Scientist: The binder covers a sheet rich in aromatic residues, its neighbouring loops and a charged stretch of helix on the target, a DUF4304 domain-containing protein from Micromonospora.

Target sequence: MNRLHRDVLAPIGFERHGNSCTRTDNGLLREMRFYTPRWGDPATKGIQVFLSVRIMGLPEPLVEFRREALWTHLEPIRQLDEYPRPASEEPLPTELVDDVAGPGVAFLRHAVELQGFSRWAAEVHAQQGSWGPFRQVYPGGTAPLQAAAFAAAVAGDKALAHRIARAVITQEENPREVRDFRSELERVAP

Starting minibinder, 86 residues: GIEYDDDDLFSLYKNIQPYLPSRYSRREMIEAVREAAKEGAAAAKERLIEILEEGPNSEKVQQFIRVIESFSDDEISRFLEVAEEH

The two are predicted to dock like this:
């Protein structure tokens, strides 16, 4: 999607690498990835847009890849499975351009830095995965609250990280998840 | 033959996440499929399909199952690698 990068994302500092546009700042990796699935029924071909914001600075790897991100798909805000794919040389769909430039960018830029990410992830948890026009931000369950704890820890706010961790442990019913979360958080904020 | 590249497998992995049964985390799905893969690629594909069948029955789930049924032995292995990276 060279035109979306050139006209929308490059002016706000995103760099393109293949079908992915990224910007790293203030401890966060922000990604918009464009995808034209070739799998499945040819009648379902279209454009999907993946949005993610990830915490930088975590030790790798984490169990469950919980380092780390809130992510979502853009197209469901219009109740679409996929945006229409234009024929070669045709303009991009107005809906795709508007959604990329509006709510897509808003999702990627909402958290300015790590403490803002921590508050945002806790809010997503409190709203059971919804945020703004996005009905489902992933991952589900306690994972956004876990990400909030990690962001606070990487930011150096151990008191906040500890407070959030108590909430995770209270709410998470899977003892394996609790064990893994405690172990992984200890590596980040001993 | 190989029909899907790593970007296709990434898209599939992300698209199935909303349809996994509530008792499966991504970690638990990956571990269950990898355990089945010790018995071979066919067992791995069957296990992944079984997991999706425990979740909501929808046209999209059936589409994903058809794609997974068509995987070569190499594609199921690469799917697991992509899932572990993301």

How do they meet?

Colleague: The binder's first helix lies across target R33, Y35, Q48, F50 and W71. Its second helix reaches target F65, R176 and D180, while its opening loop and fourth helix meet the target loop bearing R38 and W39. All structures and binding outcomes here come from a prediction model, not from measurement.

Scientist: The first trial is F10Q, in the first helix, where the phenylalanine rests against target R33. How would you describe its impact on binding?

Colleague: Strongly negative, most likely. The model cannot place the variant reliably. Perhaps glutamine is a poor substitute for a broad ring lying along the arginine.

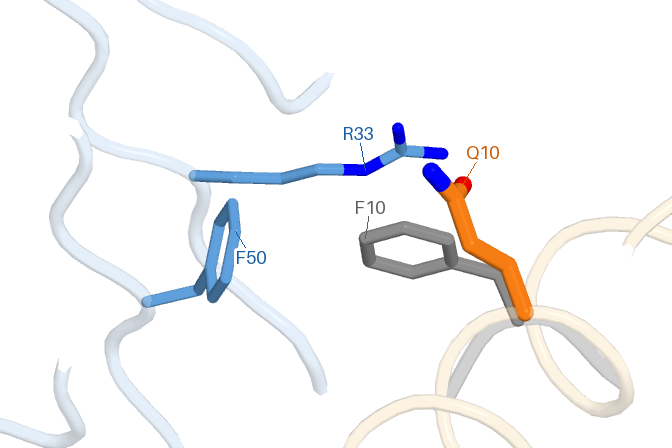
F10Q overlaid on the earlier design's pose, with the old side chain gray, the new one orange, and target R33 and F50 blue. Here and below, any dashes link polar atoms that lie close in one sampled model; only those that persist from model to model count as bonds in the text.

Scientist: Next door, binder S11 touches target Y35 and hydrogen bonds to W39 and Q48. Would S11N be preferred over the starting design?

Colleague: No, the start is predicted to bind far better. The variant has no dependable pose, so I can only infer that a polar amide fits this spot poorly.

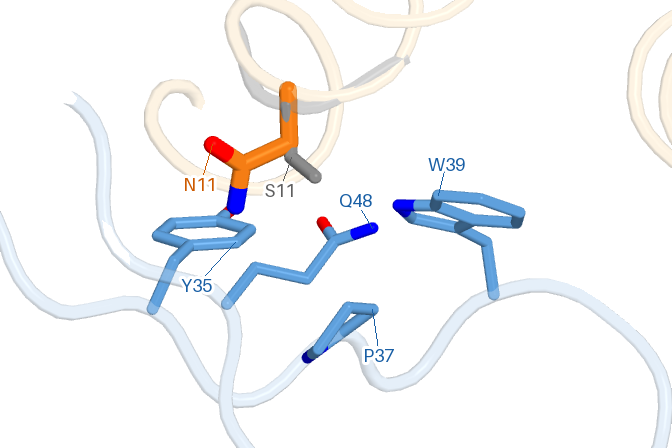
S11N overlaid on the earlier pose, with target Y35, W39 and Q48.

Scientist: Binder E3 makes a backbone hydrogen bond with target R38, F10 meets R33, L12 grazes W39, and F64 in the fourth helix leans on W39. What verdict would you give E3K/F10M/L12Q/F64P?

Colleague: Unfavourable; predicted binding goes down, and the placement is uncertain. Proline may disrupt the helix, but no single mutation can be blamed.

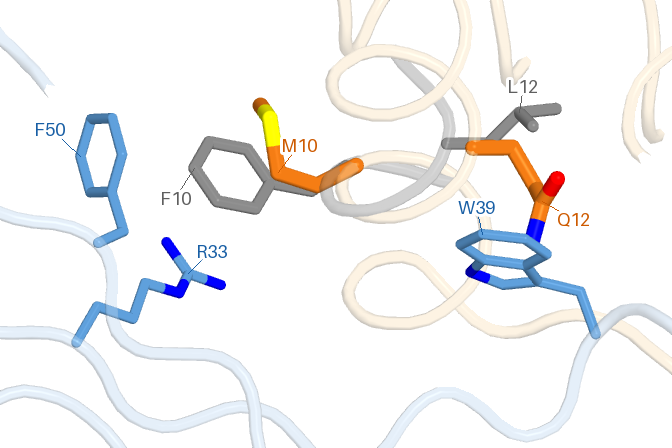
F10M and L12Q overlaid on the earlier pose, with target R33, W39 and F50.

Scientist: Y4, in the binder's opening loop, lies against target W39. Is Y4E predicted to bind more strongly?

Colleague: No, it appears to bind more weakly. No trustworthy arrangement emerges; glutamate may be unable to cover the tryptophan as tyrosine does.

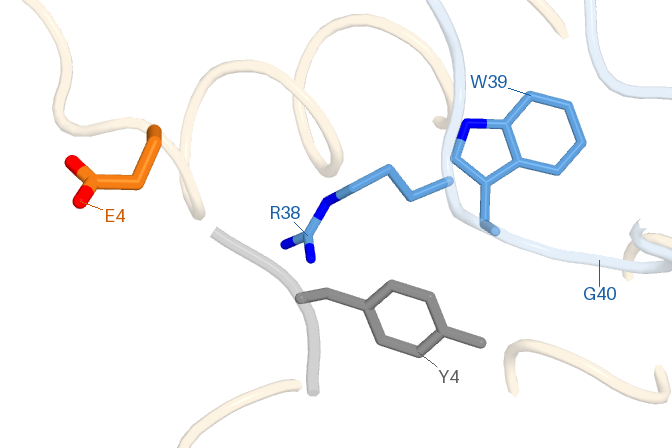
Y4E overlaid on the earlier pose, with target R38, W39 and G40.

Scientist: V67, in the binder's fourth helix, also contacts target W39. Does V67A make this a weaker binder?

Colleague: No, a stronger one by prediction, and it becomes the best design so far. Alanine still meets W39. Binder I2 gains contact with target R38, while D5 loses its salt bridge there. These changes don't clearly explain the gain.

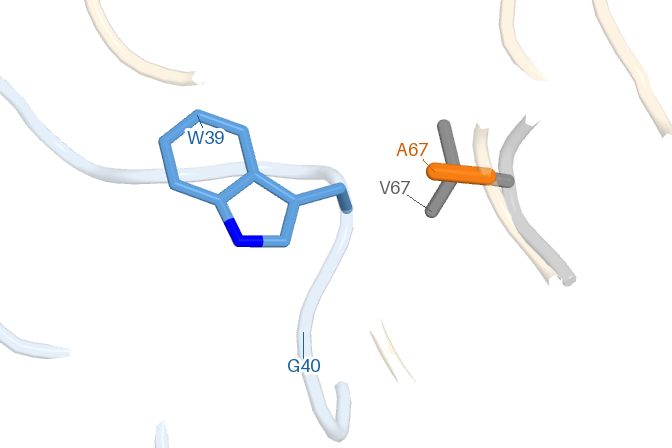
V67A with target W39 and G40.

Scientist: On that background comes I2R/R27H/A67P/E85K. Binder I2 touches target R38, A67 touches W39, and E85 makes a backbone hydrogen bond with R66. Binder R27 lies against target F65 and R176 and forms salt bridges with E64, E177 and D180. Does the combination reduce affinity?

Colleague: Yes, predicted affinity seems to decrease. H27 touches F65 and hydrogen bonds to R176 but lacks the salt bridges. R2 gains a backbone hydrogen bond with R38 while bringing like charges together, P67 only skims W39, and K85 has no steady partner. The lost bridges may matter, though the mutations aren't separated.

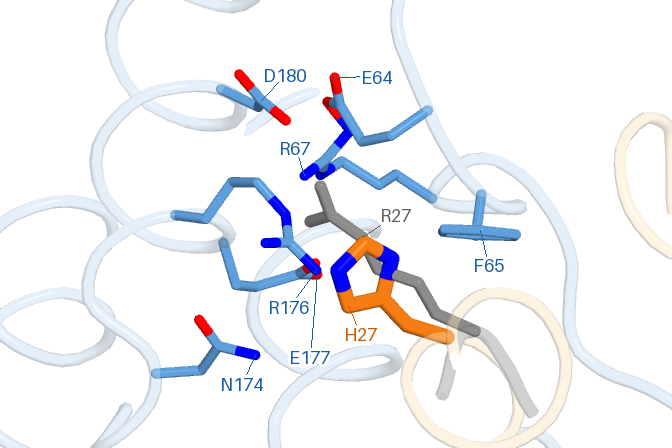
R27H with target E64, F65, R176, E177 and D180.

Scientist: Y4F removes the hydroxyl from the binder tyrosine that meets target W39. How would you describe its impact?

Colleague: Very negative, most likely, with no reliable modelled pose. Since glutamate also fares badly, both ring and hydroxyl may matter at this stage, although the contacts reveal no role for the hydroxyl.

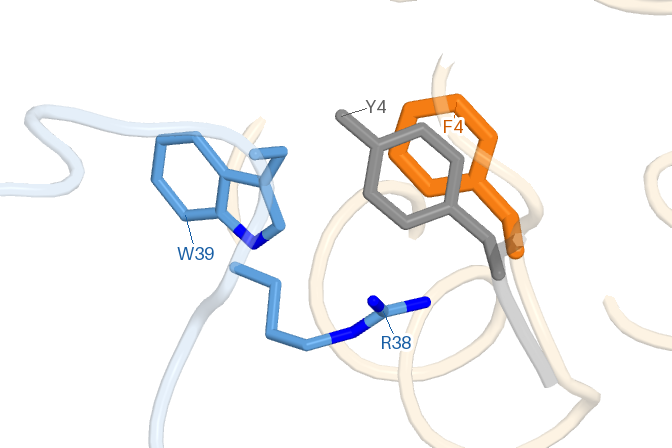
Y4F with target R38 and W39.

Scientist: E85, in the binder's fifth helix, has that backbone hydrogen bond with target R66. Would E85R be preferred over the best design so far?

Colleague: Yes, it is predicted to bind better, and it is carried forward with V67A. The arginine merely brushes target F65, and binder I30 loses contact with F65. Removing a negative charge near target E64 might help, but no new bond explains the result.

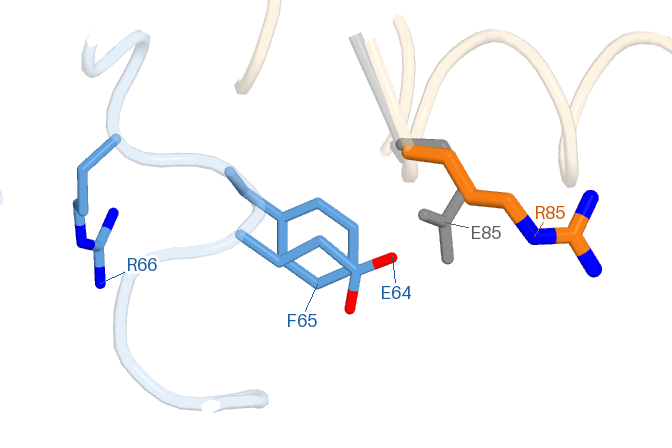
E85R with target E64, F65 and R66.

Scientist: In the first helix, binder D8 lies against target R38 and forms a salt bridge with it. What is your verdict on D8N?

Colleague: Unfavourable; computed binding goes down sharply. Asparagine keeps the contact but not the bridge, and binder S11 loses its hydrogen bond to target W39. New contacts from binder R26 to target F65 and from K60 to target E82 don't compensate. With shape nearly preserved, the charge is probably what counts.

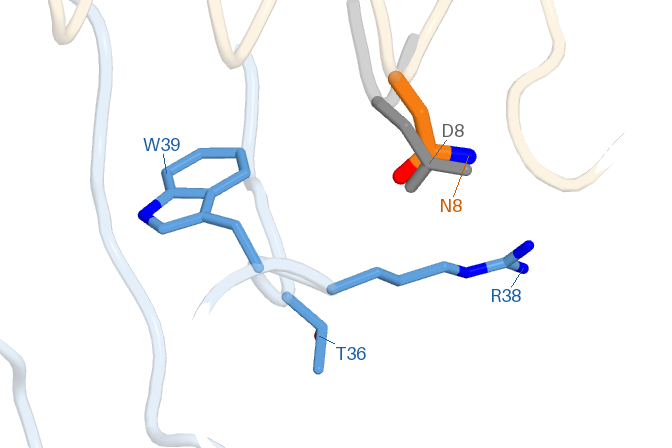
D8N with target T36, R38 and W39.

Scientist: Binder F64 leans on target W39. Is F64V predicted to bind more strongly?

Colleague: No, it appears to bind more weakly. Valine still reaches W39, but presumably covers it less fully than an aromatic ring.

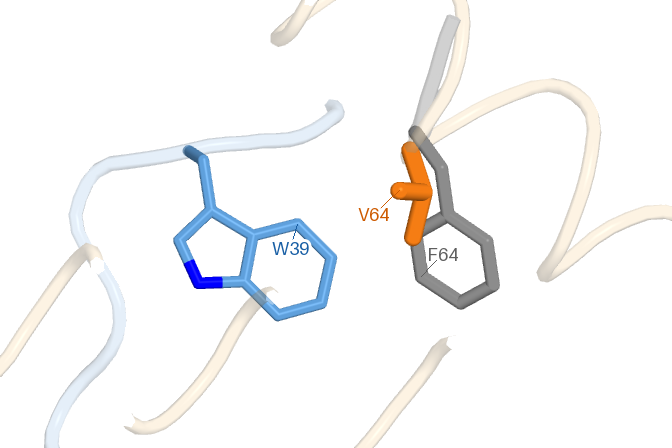
F64V with target W39.

Scientist: N15, in the binder's first helix, touches target W39 and hydrogen bonds to Q48. Does N15P make a weaker binder?

Colleague: Yes, much weaker in the prediction, which settles on no clear pose. Proline lacks the side-chain amide for that bond and probably distorts the helix too.

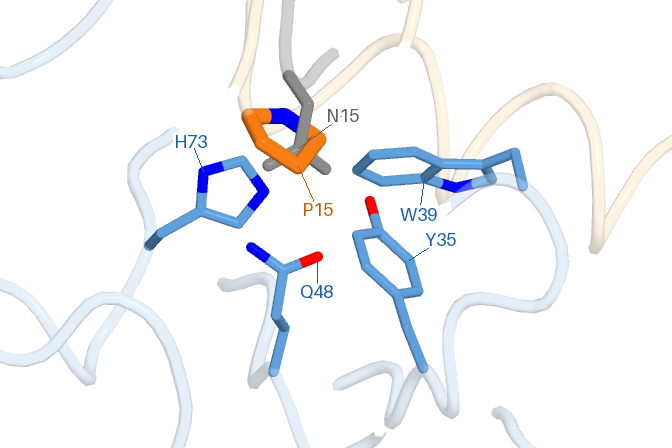
N15P overlaid on the earlier pose, with target Y35, W39, Q48 and H73.

Scientist: R27, in the binder's second helix, now forms salt bridges with target E177 and D180, despite the nearby target R66 and R176. Does R27N reduce affinity?

Colleague: Yes, modelled affinity seems to decrease greatly. Asparagine rests against R66 and hydrogen bonds to it and E177, but the salt bridges are gone. As with histidine, this suggests that the acidic residues favour a long, positive side chain.

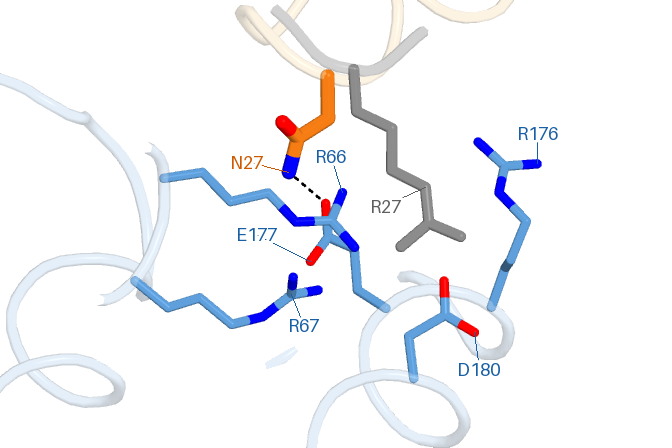
R27N with target R66, R176, E177 and D180.

Scientist: Binder E84, in the fifth helix, makes only glancing contact with target E64 and F65. What impact would E84D have?

Colleague: Negative, most likely. The modelled aspartate sits close to target E64, so the shorter side chain may put its charge where repulsion is greater.

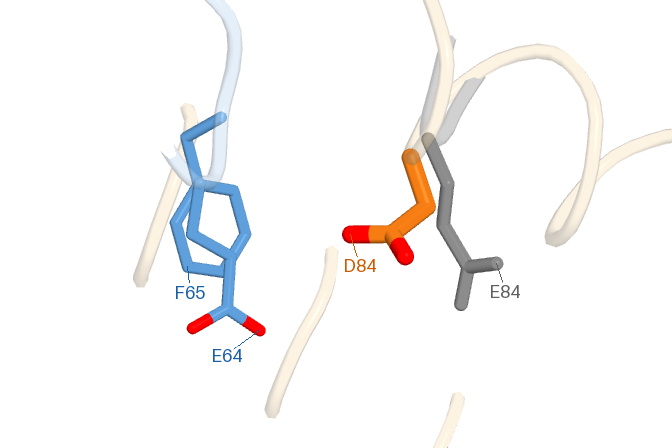
E84D with target E64 and F65.

Scientist: Binder S11 touches target Y35 and hydrogen bonds to W39, while K14 lies over target F50 and W71. Binder K60 and A67 just reach target D81 and W39, respectively. Would S11A/K14G/K60R/A67V be preferred over the best design so far?

Colleague: Yes, it is expected to bind better, so all four join E85R, undoing V67A. A11 contacts Y35 and W39, G14 skims target W71 and H73, R60 forms a salt bridge with D81, and V67 rests on W39. Binder R26 and I30 gain contact with target F65, and Q63 with W39, while Y4 leaves W39 and P18 leaves target Y138. The new bridge and nonpolar contacts may help, but no mutation earns the credit alone.

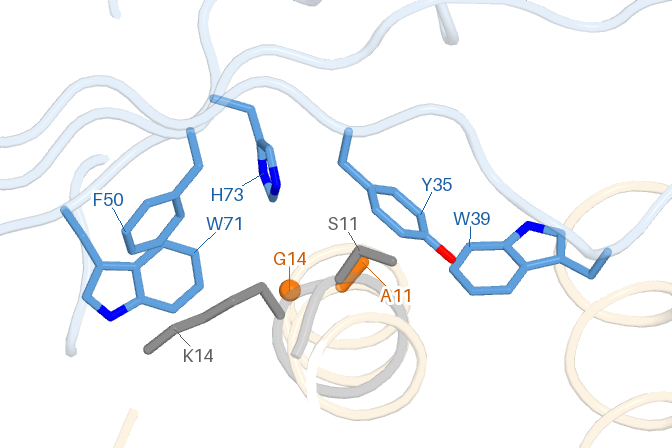
S11A and K14G with target Y35, W39, F50, W71 and H73.

Scientist: E31, in the binder's second helix, forms a salt bridge with target R176. What verdict would you give E31L?

Colleague: Unfavourable; predicted binding goes down. Leucine meets target F65 instead. Binder D7 and F10 gain contact with target Y35, but D8 loses its hydrogen bond there, and binder R26 and R27 lose packing against F65 and R176, respectively. The added hydrophobic contact apparently cannot replace the charge pair.

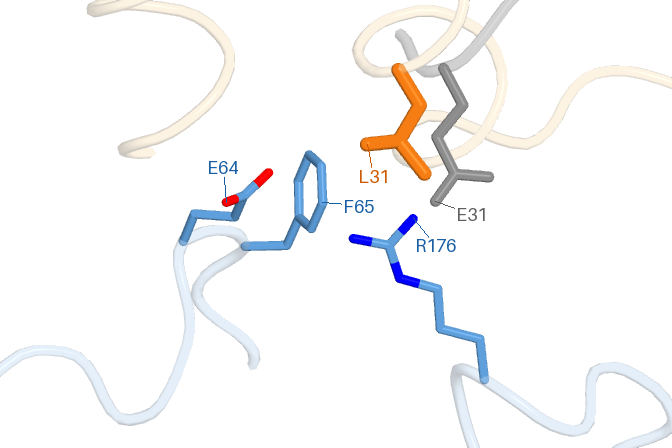
E31L with target E64, F65 and R176.

Scientist: The binder's terminal H86 sits against target F50 and W71. Is H86M predicted to bind more strongly?

Colleague: No, it appears comparable, so histidine stays. Methionine touches W71 and makes a backbone hydrogen bond with it, perhaps offsetting the lost F50 contact.

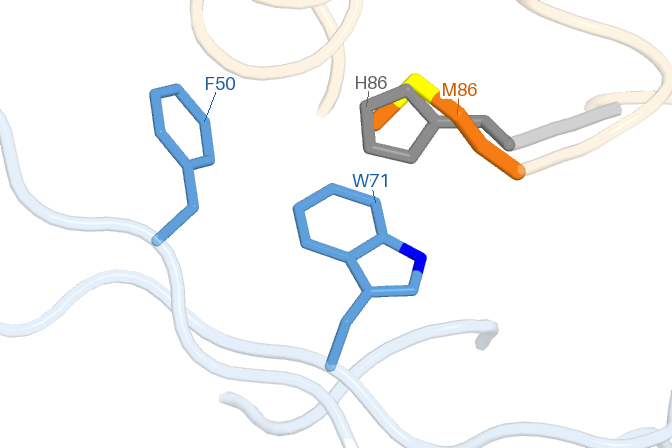
H86M with target F50 and W71.

Scientist: Binder A11 contacts target Y35 and W39. Does A11F make a weaker binder?

Colleague: No, a stronger one by prediction, and it is kept. The ring reaches target R33, Y35, Q48, F50 and H73, and binder D7 gains contact with Y35. Phenylalanine probably fills space over the sheet that alanine leaves open, suggesting that asparagine's trouble here is chemistry more than size.

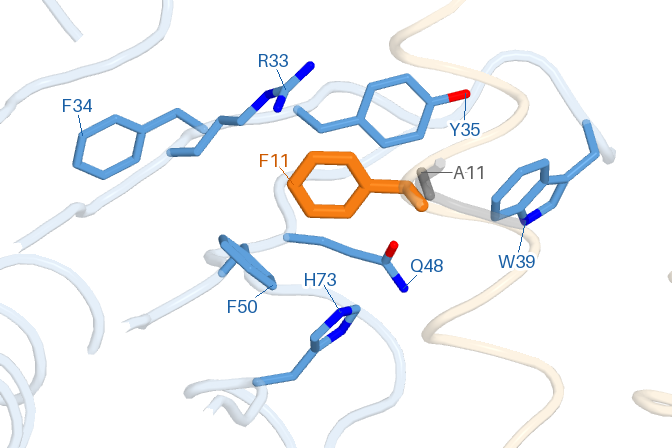
A11F with target R33, Y35, Q48, F50 and H73.

Scientist: Which design is best overall?

Colleague: The one carrying S11F/K14G/K60R/E85R relative to the start. It is predicted to bind far better, with a confidently modelled interface.

Final sequence: GIEYDDDDLFFLYGNIQPYLPSRYSRREMIEAVREAAKEGAAAAKERLIEILEEGPNSERVQQFIRVIESFSDDEISRFLEVAERH

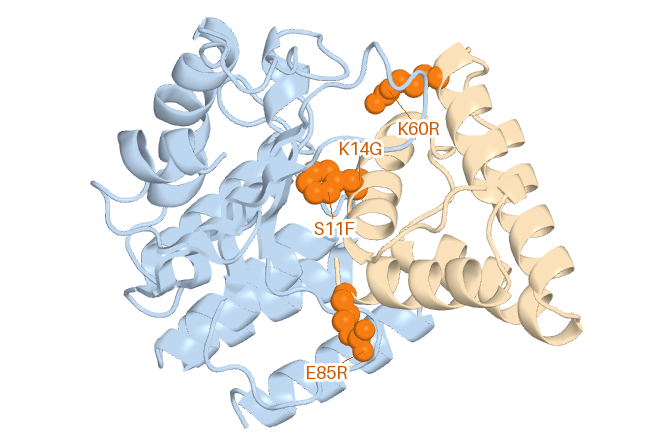
The final complex, target pale blue and binder pale orange, with side chains that differ from the start as orange spheres.

Scientist: So what does this target want from a binder?

Colleague: The predictions favour an aromatic centre, with binder F10 and F11 over the sheet around target R33 and F50. Target W39 is covered by binder L12, N15, F64 and V67, with N15 also hydrogen bonding to target Q48. Phenylalanine is preferred to valine at binder position 64, whereas alanine and valine each appear in improved designs at 67.

Around that centre, they favour complementary charges: binder D8 against target R38, R27 against target E177 and D180, and E31 against target R176. Arginine is preferred to glutamate at binder position 85, while R60 against target D81 is supported only as part of a group.

They disfavour neutralizing binder positions 8, 27 or 31, putting polar amides at 10 or 11, introducing proline into the contacting helices, and placing aspartate at 84 beside target E64.